The target was a transcription regulator AsnC/Lrp ligand binding domain-containing protein, possibly a single domain of it: MAANAYVLVNIEPAMTREVVDRLNSISGAAVREVLGPYDAVVELEAGTVEDITEIMRHRIRPINGVTNTVTCLWFTNSV

The starting binder was an antibody Fv: VH: QVQLQQPGAEVVKPGASVRLSCKASGYTFTRYFINWVKQRPGQGLEWIGNIYPGDGKTNHNEKFKSKATLTADTSSSTAYMQLSSLTSDDSAVYYCARNTYWEPYLDYWGQGTTLTVSS VL: DVQMTQSPASLSVSVGETVTITCRASENLYDVLAWYQQKQGKSPQLLVYAASKLAAGVPSRFSGSGSGTQYSLKINSLQSEDFGSYYCQHEYKNRWTFGSGTKLEIK

Structure prediction before any mutation:
């Protein structure tokens, strides 16, 4: 079963395009630049929750210019 | 121990179809993409596509989208690639190789199947 | 799509020499770059990932470097088992691209 998250990302101001391009290159990621307390929102889908945590550790947090992340796992309700 | 086991050779006639297999062992089959890679004699590597057996989603190199159909059987931990309308250009070694969602590299490869398309 | 050209296309060297193979890309790869070794008649094997990190079990005489559009694989003190073909590889949104290849031959 797929795992899903919204990842809220803060980015060094001078690095927004490079960071957004790097985030958009990740399989299962869709990135939106936003206005507000965060600079981008990443909609992330992967095979498991562990895959989400590994994507965060290995693909997102190491990007030069990413200053902070908040990962919001979400689940589809069976209503 | 991780293994991707492929038959060594297949010989088929032009115009036919063939289904190549890649049997996985030593890891959780549904947690890794299986990629297919073509190599013609004396030439480089060309990515065909992949499948995530956990949900059956596939991705293709546009060049191969009509040529290759990718499937997986989770009960046997086996990925398949069916190649249709075979021509001599399809004669090559075909490798399967795996990656995870977060690893953009292929850490384990099968030994390859040599496909010969001949009259 | 990203185009990756390796140089040299082939190279004849002796055991003990130091070799550098380059991979040049048509656009920034952001360090999403791997190197593979393929010995004659064998499947490729991962050597380097993330431009510079060695895969498990790979001898330290191999090293990867580079950034942006140009990446290199260096082999210090070449051994007889190092002859074969070398490929760079990039991935973008689950599209996989291999470099043109470099054949390393015994002089």
């Amino acid at each position: 079963m797929a795992a899903n998250a919204y990842v809220l990302v803060n980015i060094e101001p001078a690095m927004t395009r490079e960071v957004v391009d790097r985030l958009n290159s990740i399989s299962g990621a869709a990135v939106r630049e936003v206005l507000g307390p965060y600079d981008a929102v990443v909609e992330l889908e992967a095979g498991t929750v562990e895959d989400i945590t590994e994507i965060m550790r290995h693909r997102i947090r190491p990007i030069n210019g990413v200053t902070n992340t908040v990962t919001c796992l979400w689940f589809t309700n069976s209503v | 121990q991780v293994q991707l086991q492929q038959p060594g050779a297949e010989v088929v006639k032009p115009g036919a179809s063939v289904r190549l297999s890649c049997k996985a062992s030593g890891y959780t089959f549904t947690r890794y993409f299986i990629n297919w890679v073509k190599q013609r004699p004396g030439q480089g590597l060309e990515w065909i596509g992949n499948i995530y057996p956990g949900d059956g989603k596939t991705n293709h190199n546009e060049k191969f989208k009509s040529k290759a159909t990718l499937t997986a059987d989770t009960s046997s931990s086996t990925a398949y690639m069916q190649l249709s309308s075979l021509t001599s250009d399809d004669s090559a070694v075909y490798y399967c190789a795996r990656n995870t969602y977060w690893e953009p590299y292929l850490d384990y490869w099968g030994q390859g199947t040599t496909l010969t398309v001949s009259s | 799509d990203v185009q990756m050209t390796q140089s040299p296309a082939s190279l004849s060297v002796s055991v003990g020499e130091t070799v550098t193979i380059t991979c040049r890309a048509s656009e920034n790869l952001y360090d999403v770059l791997a190197w593979y070794q393929q010995k004659q008649g064998k499947s490729p094997q991962l050597l380097v990932y993330a431009a510079s990190k060695l895969a498990a079990g790979v001898p330290s005489r191999f090293s990867g470097s580079g950034s942006g559009t140009q990446y290199s694989l260096k082999i210090n003190s070449l051994q007889s088992e190092d002859f074969g073909s070398y490929y760079c590889q990039h991935e973008y949104k689950n599209r996989w691209t291999f470099g043109s290849g470099t054949k390393l031959e015994i002089k």

Binder residues carry H: or L: for the heavy or light chain, target residues have no prefix, and numbering is sequential along each chain. Every structure, gain, loss and neutral result described here was computed rather than measured.

The site spanned two helical stretches, E18 to S25 and E50 to R59, along with strand residues E45 and A46 and loop residues S27, G28, G47 and T48. The heavy chain covered the region from E45 to R59, placing aromatic rings around D51 and basic side chains against its acids. The light chain lay along E18 to S27. Each candidate was built from, and compared with, the best design so far, called the working design.

## Candidate 1: H:Y101K

H:Y101, in CDR-H3, rested against A46, G47 and D51. Changing it to lysine made the modelled interaction much weaker, and the starting design stayed. The variant could not be placed reliably on the target. A positive charge near D51 was apparently no substitute for a flat ring covering the small residues beside it.

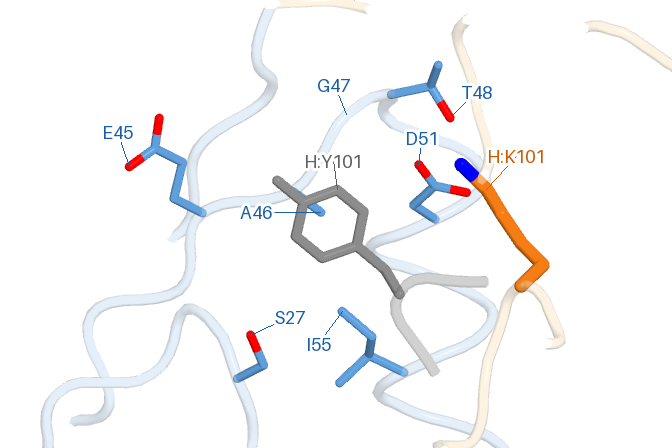
H:Y101K overlaid on the earlier pose, with the old side chain gray, the new one orange, and target residues including A46, G47 and D51 blue. Each close-up shows one of several predicted models, with close polar atoms joined by dashes; a bond that most other predictions lack is treated as absent in the text.

## Candidate 2: L:E91P and L:Y92R

In CDR-L3, L:E91 grazed S25, S27 and R59, while L:Y92 lay against S25. With proline and arginine in their places, the model judged binding far less likely, and both changes were dropped. No dependable complex emerged. Proline may have distorted the loop by restricting its backbone, but this pair could not separate the two effects.

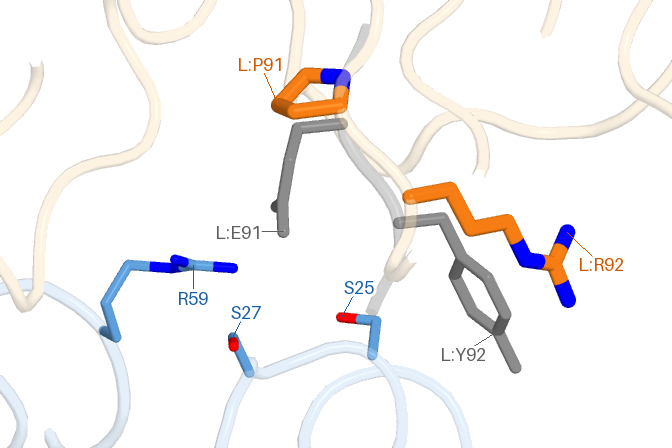
L:E91P and L:Y92R overlaid on the earlier pose, near S25, S27 and R59.

## Candidate 3: H:Y101W and L:V32A

The tyrosine over A46, G47 and D51 became tryptophan, and L:V32, a CDR-L1 residue that only brushed R59, became alanine. The modelled interaction grew stronger, and both changes entered the working design.

H:W101 covered the same target residues, whereas L:A32 made no lasting contact. The broader indole plausibly suited the backbone left accessible by alanine and glycine, although the light-chain change may also have contributed.

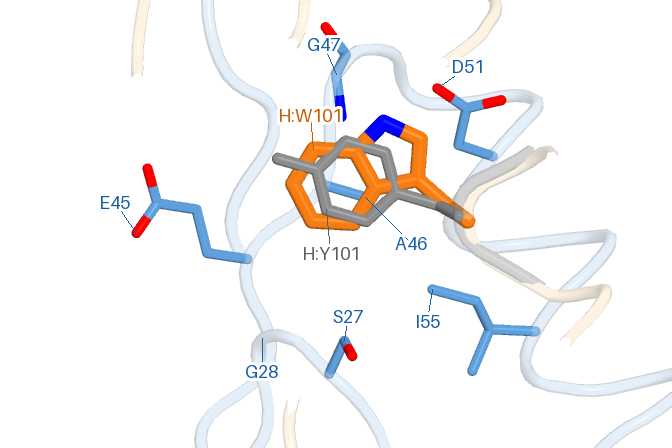
H:Y101W beside A46, G47 and D51.

## Candidate 4: H:Y52D and L:K93R

H:Y52, in CDR-H2, touched G47. L:K93, in CDR-L3, lay along N24 and S25 and hydrogen-bonded to the backbones of N24, S25 and A29. Together, aspartate and arginine were expected to hurt badly, so neither was kept.

H:D52 lost contact with the target, and L:R93 kept the lysine's contacts except the bond to A29. Elsewhere, light-chain bonds to R22 and S27 disappeared. Either replacing a ring with an acid near an acidic surface or fitting a bulkier charged tip against the backbone could have been responsible.

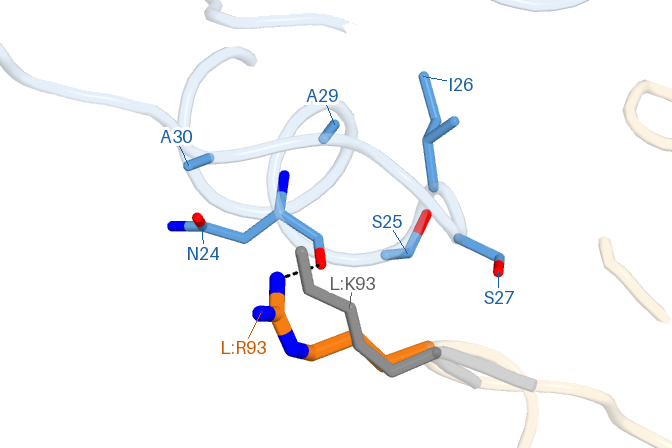
L:K93R near N24, S25 and A29.

## Candidate 5: L:Y30R and L:N94V

L:Y30, in CDR-L1, leaned on E18, D21 and R22, with hydrogen bonds to the latter two. L:N94, in CDR-L3, touched S27 and bonded to it through its backbone. The arginine and valine variant was far less likely to bind, by the model, and was discarded. Its placement was too uncertain for contacts to explain the loss or single out either change.

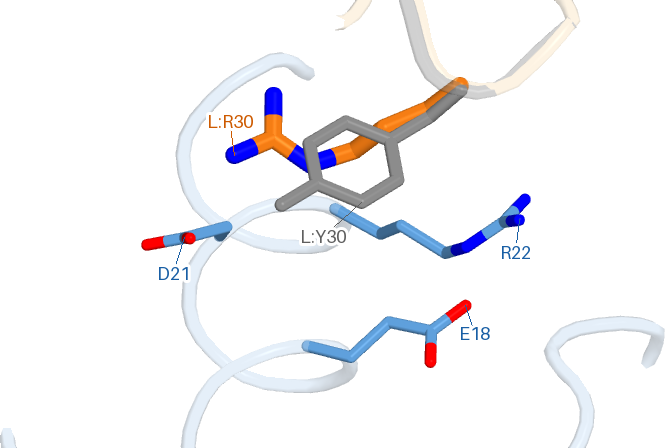
L:Y30R overlaid on the earlier pose, beside E18, D21 and R22.

## Candidate 6: H:W102M and L:Y30I

H:W102, in CDR-H3, spanned D51, E54, I55 and H58 on one helix, while L:Y30 met E18, D21 and R22 on the other. Methionine and isoleucine weakened the modelled interaction sharply, and the working design stood. No trustworthy arrangement was found. Both replacements were hydrophobic, suggesting that at least one position needed more than a greasy side chain.

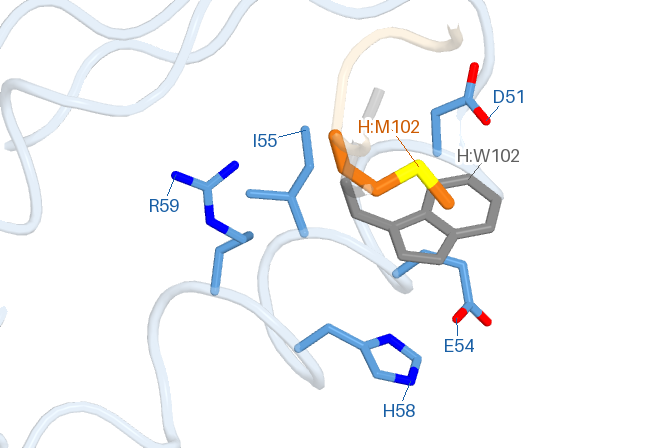
H:W102M near D51, E54, I55 and H58.

## Candidate 7: L:N94Y

The asparagine against S27 became tyrosine. Predicted binding was about the same, and the change was not adopted.

L:Y94 preserved the S27 contacts and added a hydrogen bond to the G28 backbone. H:R31 gained a bond to T48, while L:K93 traded its backbone bond with S25 for one to S27. Extra contacts evidently did not guarantee a net benefit.

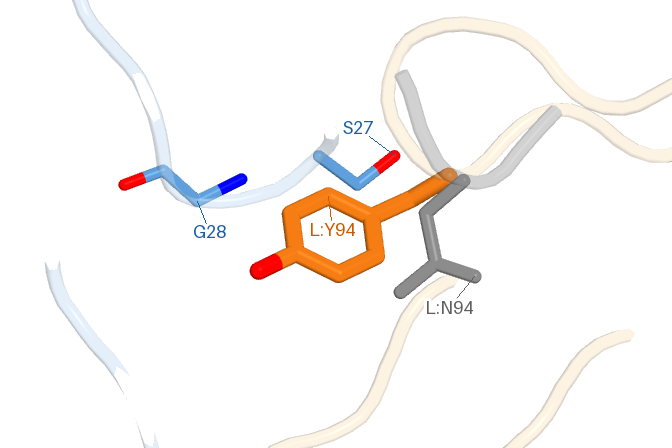
L:N94Y beside S27 and G28.

## Candidate 8: L:K93T

Threonine replaced the lysine that ran along N24 and S25 and reached A29. This single change was expected to hurt greatly, so lysine stayed.

L:T93 still touched S25 and kept the backbone bond with it, but lost N24 and A29. The short, branched side chain probably could not reach the backbone carbonyls available to lysine's long arm and terminal amine.

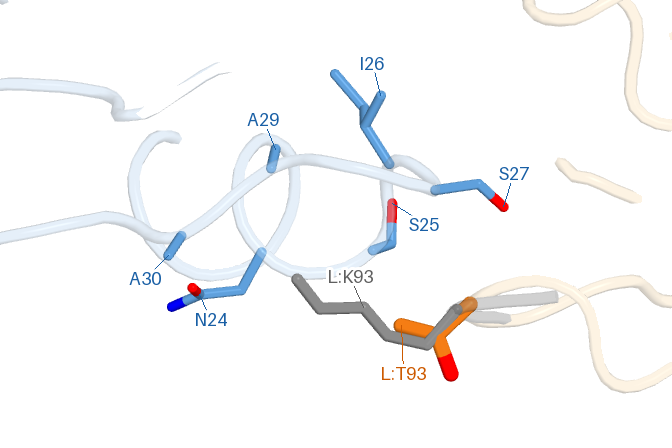
L:K93T with N24, S25 and A29.

## Candidate 9: H:P104L and L:E91Q

In the working design, H:P104 of CDR-H3 only skimmed R59, and L:E91 hydrogen-bonded to S27. Leucine and glutamine left the modelled interaction essentially unchanged and were not carried forward.

H:L104 made fuller contact with R59, and L:Q91 kept the S27 bond, which therefore seemed not to require a negative charge. A backbone bond to S27 shifted from L:N94 to L:K93.

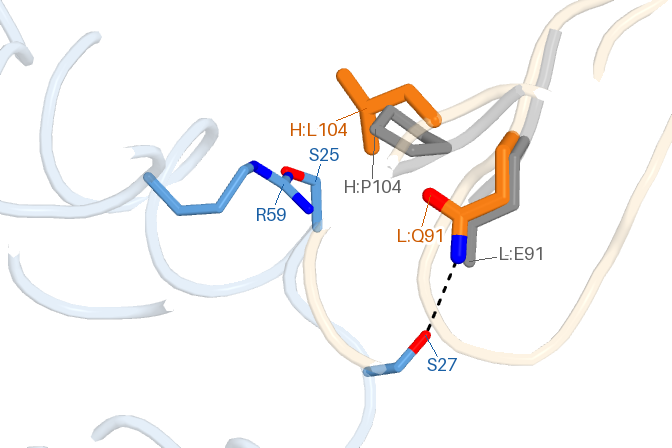
L:E91Q and H:P104L near S25, S27 and R59.

## Candidate 10: L:Y30R

Arginine again replaced the tyrosine against E18, D21 and R22, this time alone. By the model, binding became far less likely, and tyrosine was retained.

L:R30 formed a salt bridge with D21 and touched R22, but lost E18 and the backbone bond to R22. The charge pair apparently could not repay the loss of a ring lying across the helix. This change alone could have accounted for candidate 5.

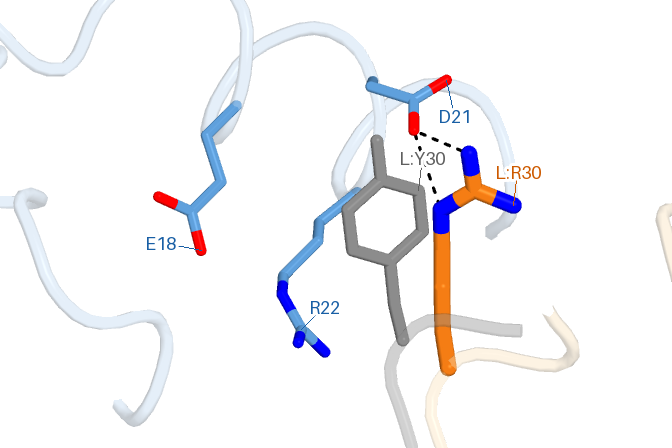
L:Y30R beside E18, D21 and R22.

## Candidate 11: L:Y30G

Glycine removed the side chain from the same position over E18, D21 and R22. The modelled interaction became much weaker, and the change was set aside.

L:G30 had no persistent contact, and L:K93 lost its backbone bond with S25. A new salt bridge from L:D31 to R22 and a bond from H:W101 to D51 did not compensate, again suggesting that the tyrosine's fit mattered.

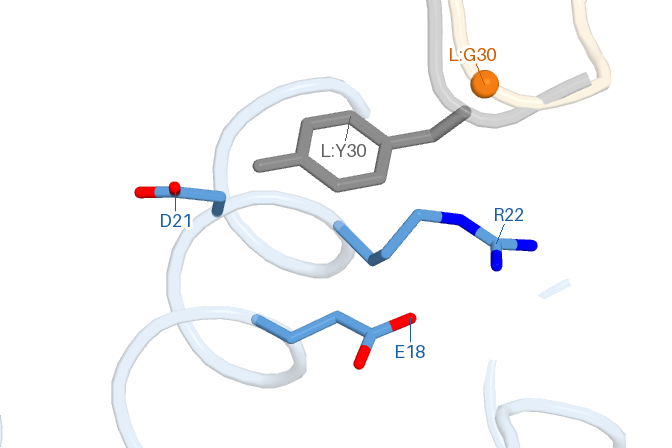
L:Y30G with E18, D21 and R22.

## Candidate 12: H:K57A and L:Y92S

H:K57, in CDR-H2, formed a salt bridge with E45, and L:Y92 rested on S25. Shortening them to alanine and serine was expected to hurt severely, leaving the working design as it was.

The bridge vanished and L:S92 scarcely reached S25. H:Y52 gained a bond to D51, while H:R31 lost contact with T48. Lost charge pairing, lost packing or both could explain the result.

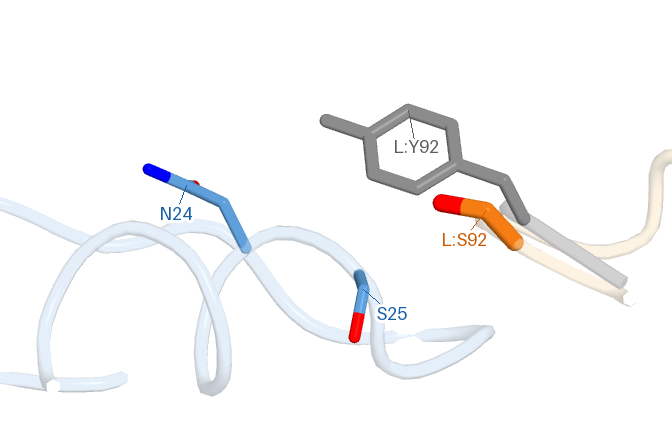
L:Y92S near N24 and S25.

## Candidate 13: L:Y92R

The tyrosine against S25 became arginine, now with L:E91 intact. The model found this candidate more likely to bind, and it became the working design.

L:R92 still lay against S25, while L:Y30 lost its backbone bond to R22 and L:K93 its packing against N24. These contacts did not explain the gain, though longer-range attraction to D21 was conceivable. In hindsight, proline was the likelier problem in candidate 2.

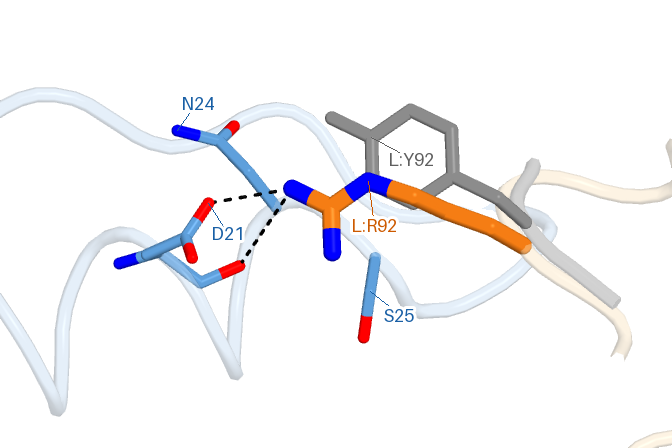
L:Y92R near D21, N24 and S25.

## Candidate 14: H:P53A and L:N94Y

H:P53, in CDR-H2, had no stable target contact, and L:N94 now offered only its backbone bond to S27. Alanine and tyrosine strengthened the modelled interaction, and both were carried forward.

L:Y94 kept that bond, covered S27 and G28, and hydrogen-bonded to the G28 backbone. H:A53 remained out of contact. Elsewhere, H:P104 settled against R59, L:K93 bonded to S27, and L:Y30 regained its R22 bond but left E18. Since L:N94Y alone had been neutral in candidate 7, the gain may have come from a freer CDR-H2, the new neighbour L:R92, or the combination.

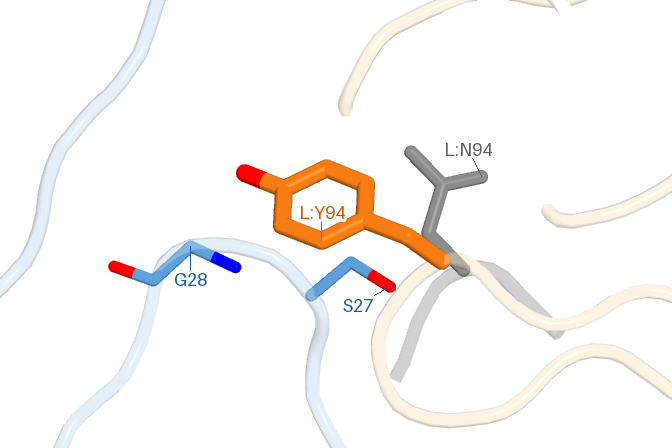
L:N94Y with S27 and G28.

## Candidate 15: L:Y30P and L:R92H

L:Y30 touched and hydrogen-bonded to D21 and R22, and L:R92 met S25. Predicted binding fell steeply with proline and histidine, and neither was kept.

L:P30 touched R22 and S25 without hydrogen bonds, L:H92 stayed against S25, and L:K93 lost its backbone bond with S25. Earlier results made the missing tyrosine the leading suspect, although losing arginine's charge may have added to the cost.

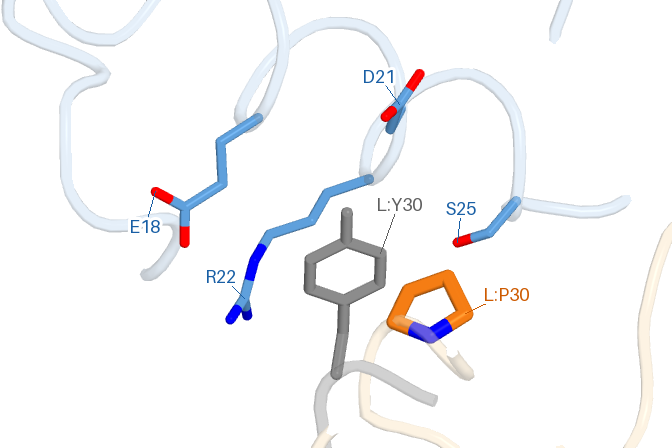
L:Y30P near D21, R22 and S25.

## Candidate 16: H:W102M

The tryptophan across D51, E54, I55 and H58 became methionine, with L:Y30 left in place. A much weaker modelled interaction followed, so tryptophan stayed. The binder had no reliable position on the target. A thin, flexible chain probably could not replace a rigid indole spanning successive helical turns, and this loss could have sufficed in candidate 6.

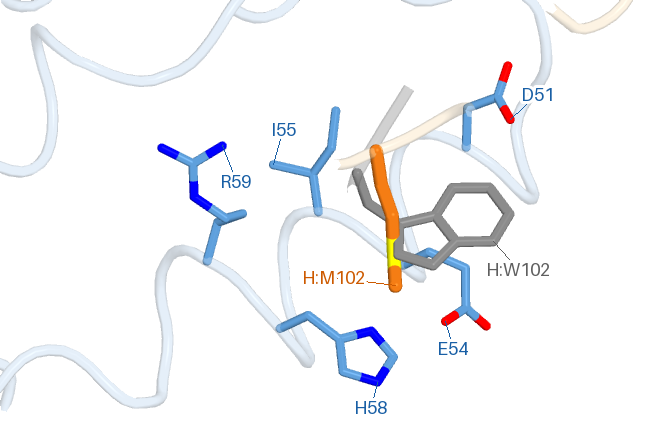
H:W102M beside D51, E54, I55 and H58.

## The resulting design and its lessons

Candidate 14 was the best overall, carrying H:P53A, H:Y101W, L:V32A, L:Y92R and L:N94Y. Its interface was confidently predicted, and by the model it was far more likely to bind than the starting design.

Its sequence was: VH: QVQLQQPGAEVVKPGASVRLSCKASGYTFTRYFINWVKQRPGQGLEWIGNIYAGDGKTNHNEKFKSKATLTADTSSSTAYMQLSSLTSDDSAVYYCARNTWWEPYLDYWGQGTTLTVSS VL: DVQMTQSPASLSVSVGETVTITCRASENLYDALAWYQQKQGKSPQLLVYAASKLAAGVPSRFSGSGSGTQYSLKINSLQSEDFGSYYCQHERKYRWTFGSGTKLEIK

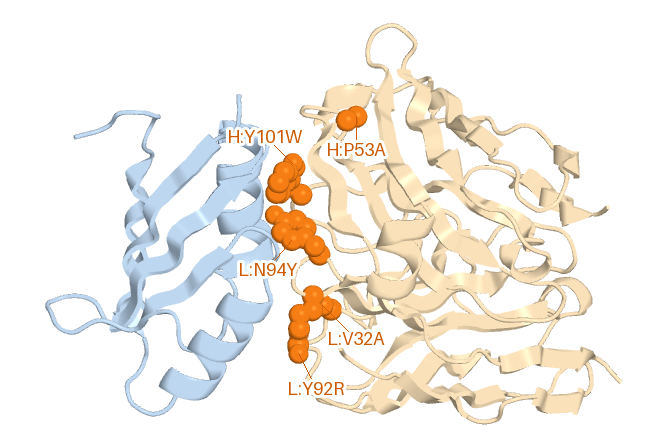
The whole final complex, with the target pale blue, the binder pale orange and side chains that differ from the start as orange spheres.

The predictions favored aromatic side chains on three patches: H:W101 over A46, G47 and D51, H:W102 along the helix from D51 to H58, and L:Y30 against D21 and R22. They also favored the long lysine at L:93 beside N24 and S25, and arginine at L:92. Tyrosine at L:94 fitted the S27 and G28 loop, but belonged to an improvement only in combination. H:Y52 on G47 and the H:K57 bridge to E45 looked worth preserving, though neither was changed alone. The H:R31 bridge to D51 was never tested.

The predictions argued against shortening L:K93, probably against proline at L:91, and above all against trading the central rings for flexible, tiny or charged side chains, even where a salt bridge was on offer. They favored broad rings lying on the target, supported by backbone hydrogen bonds and well-placed basic residues.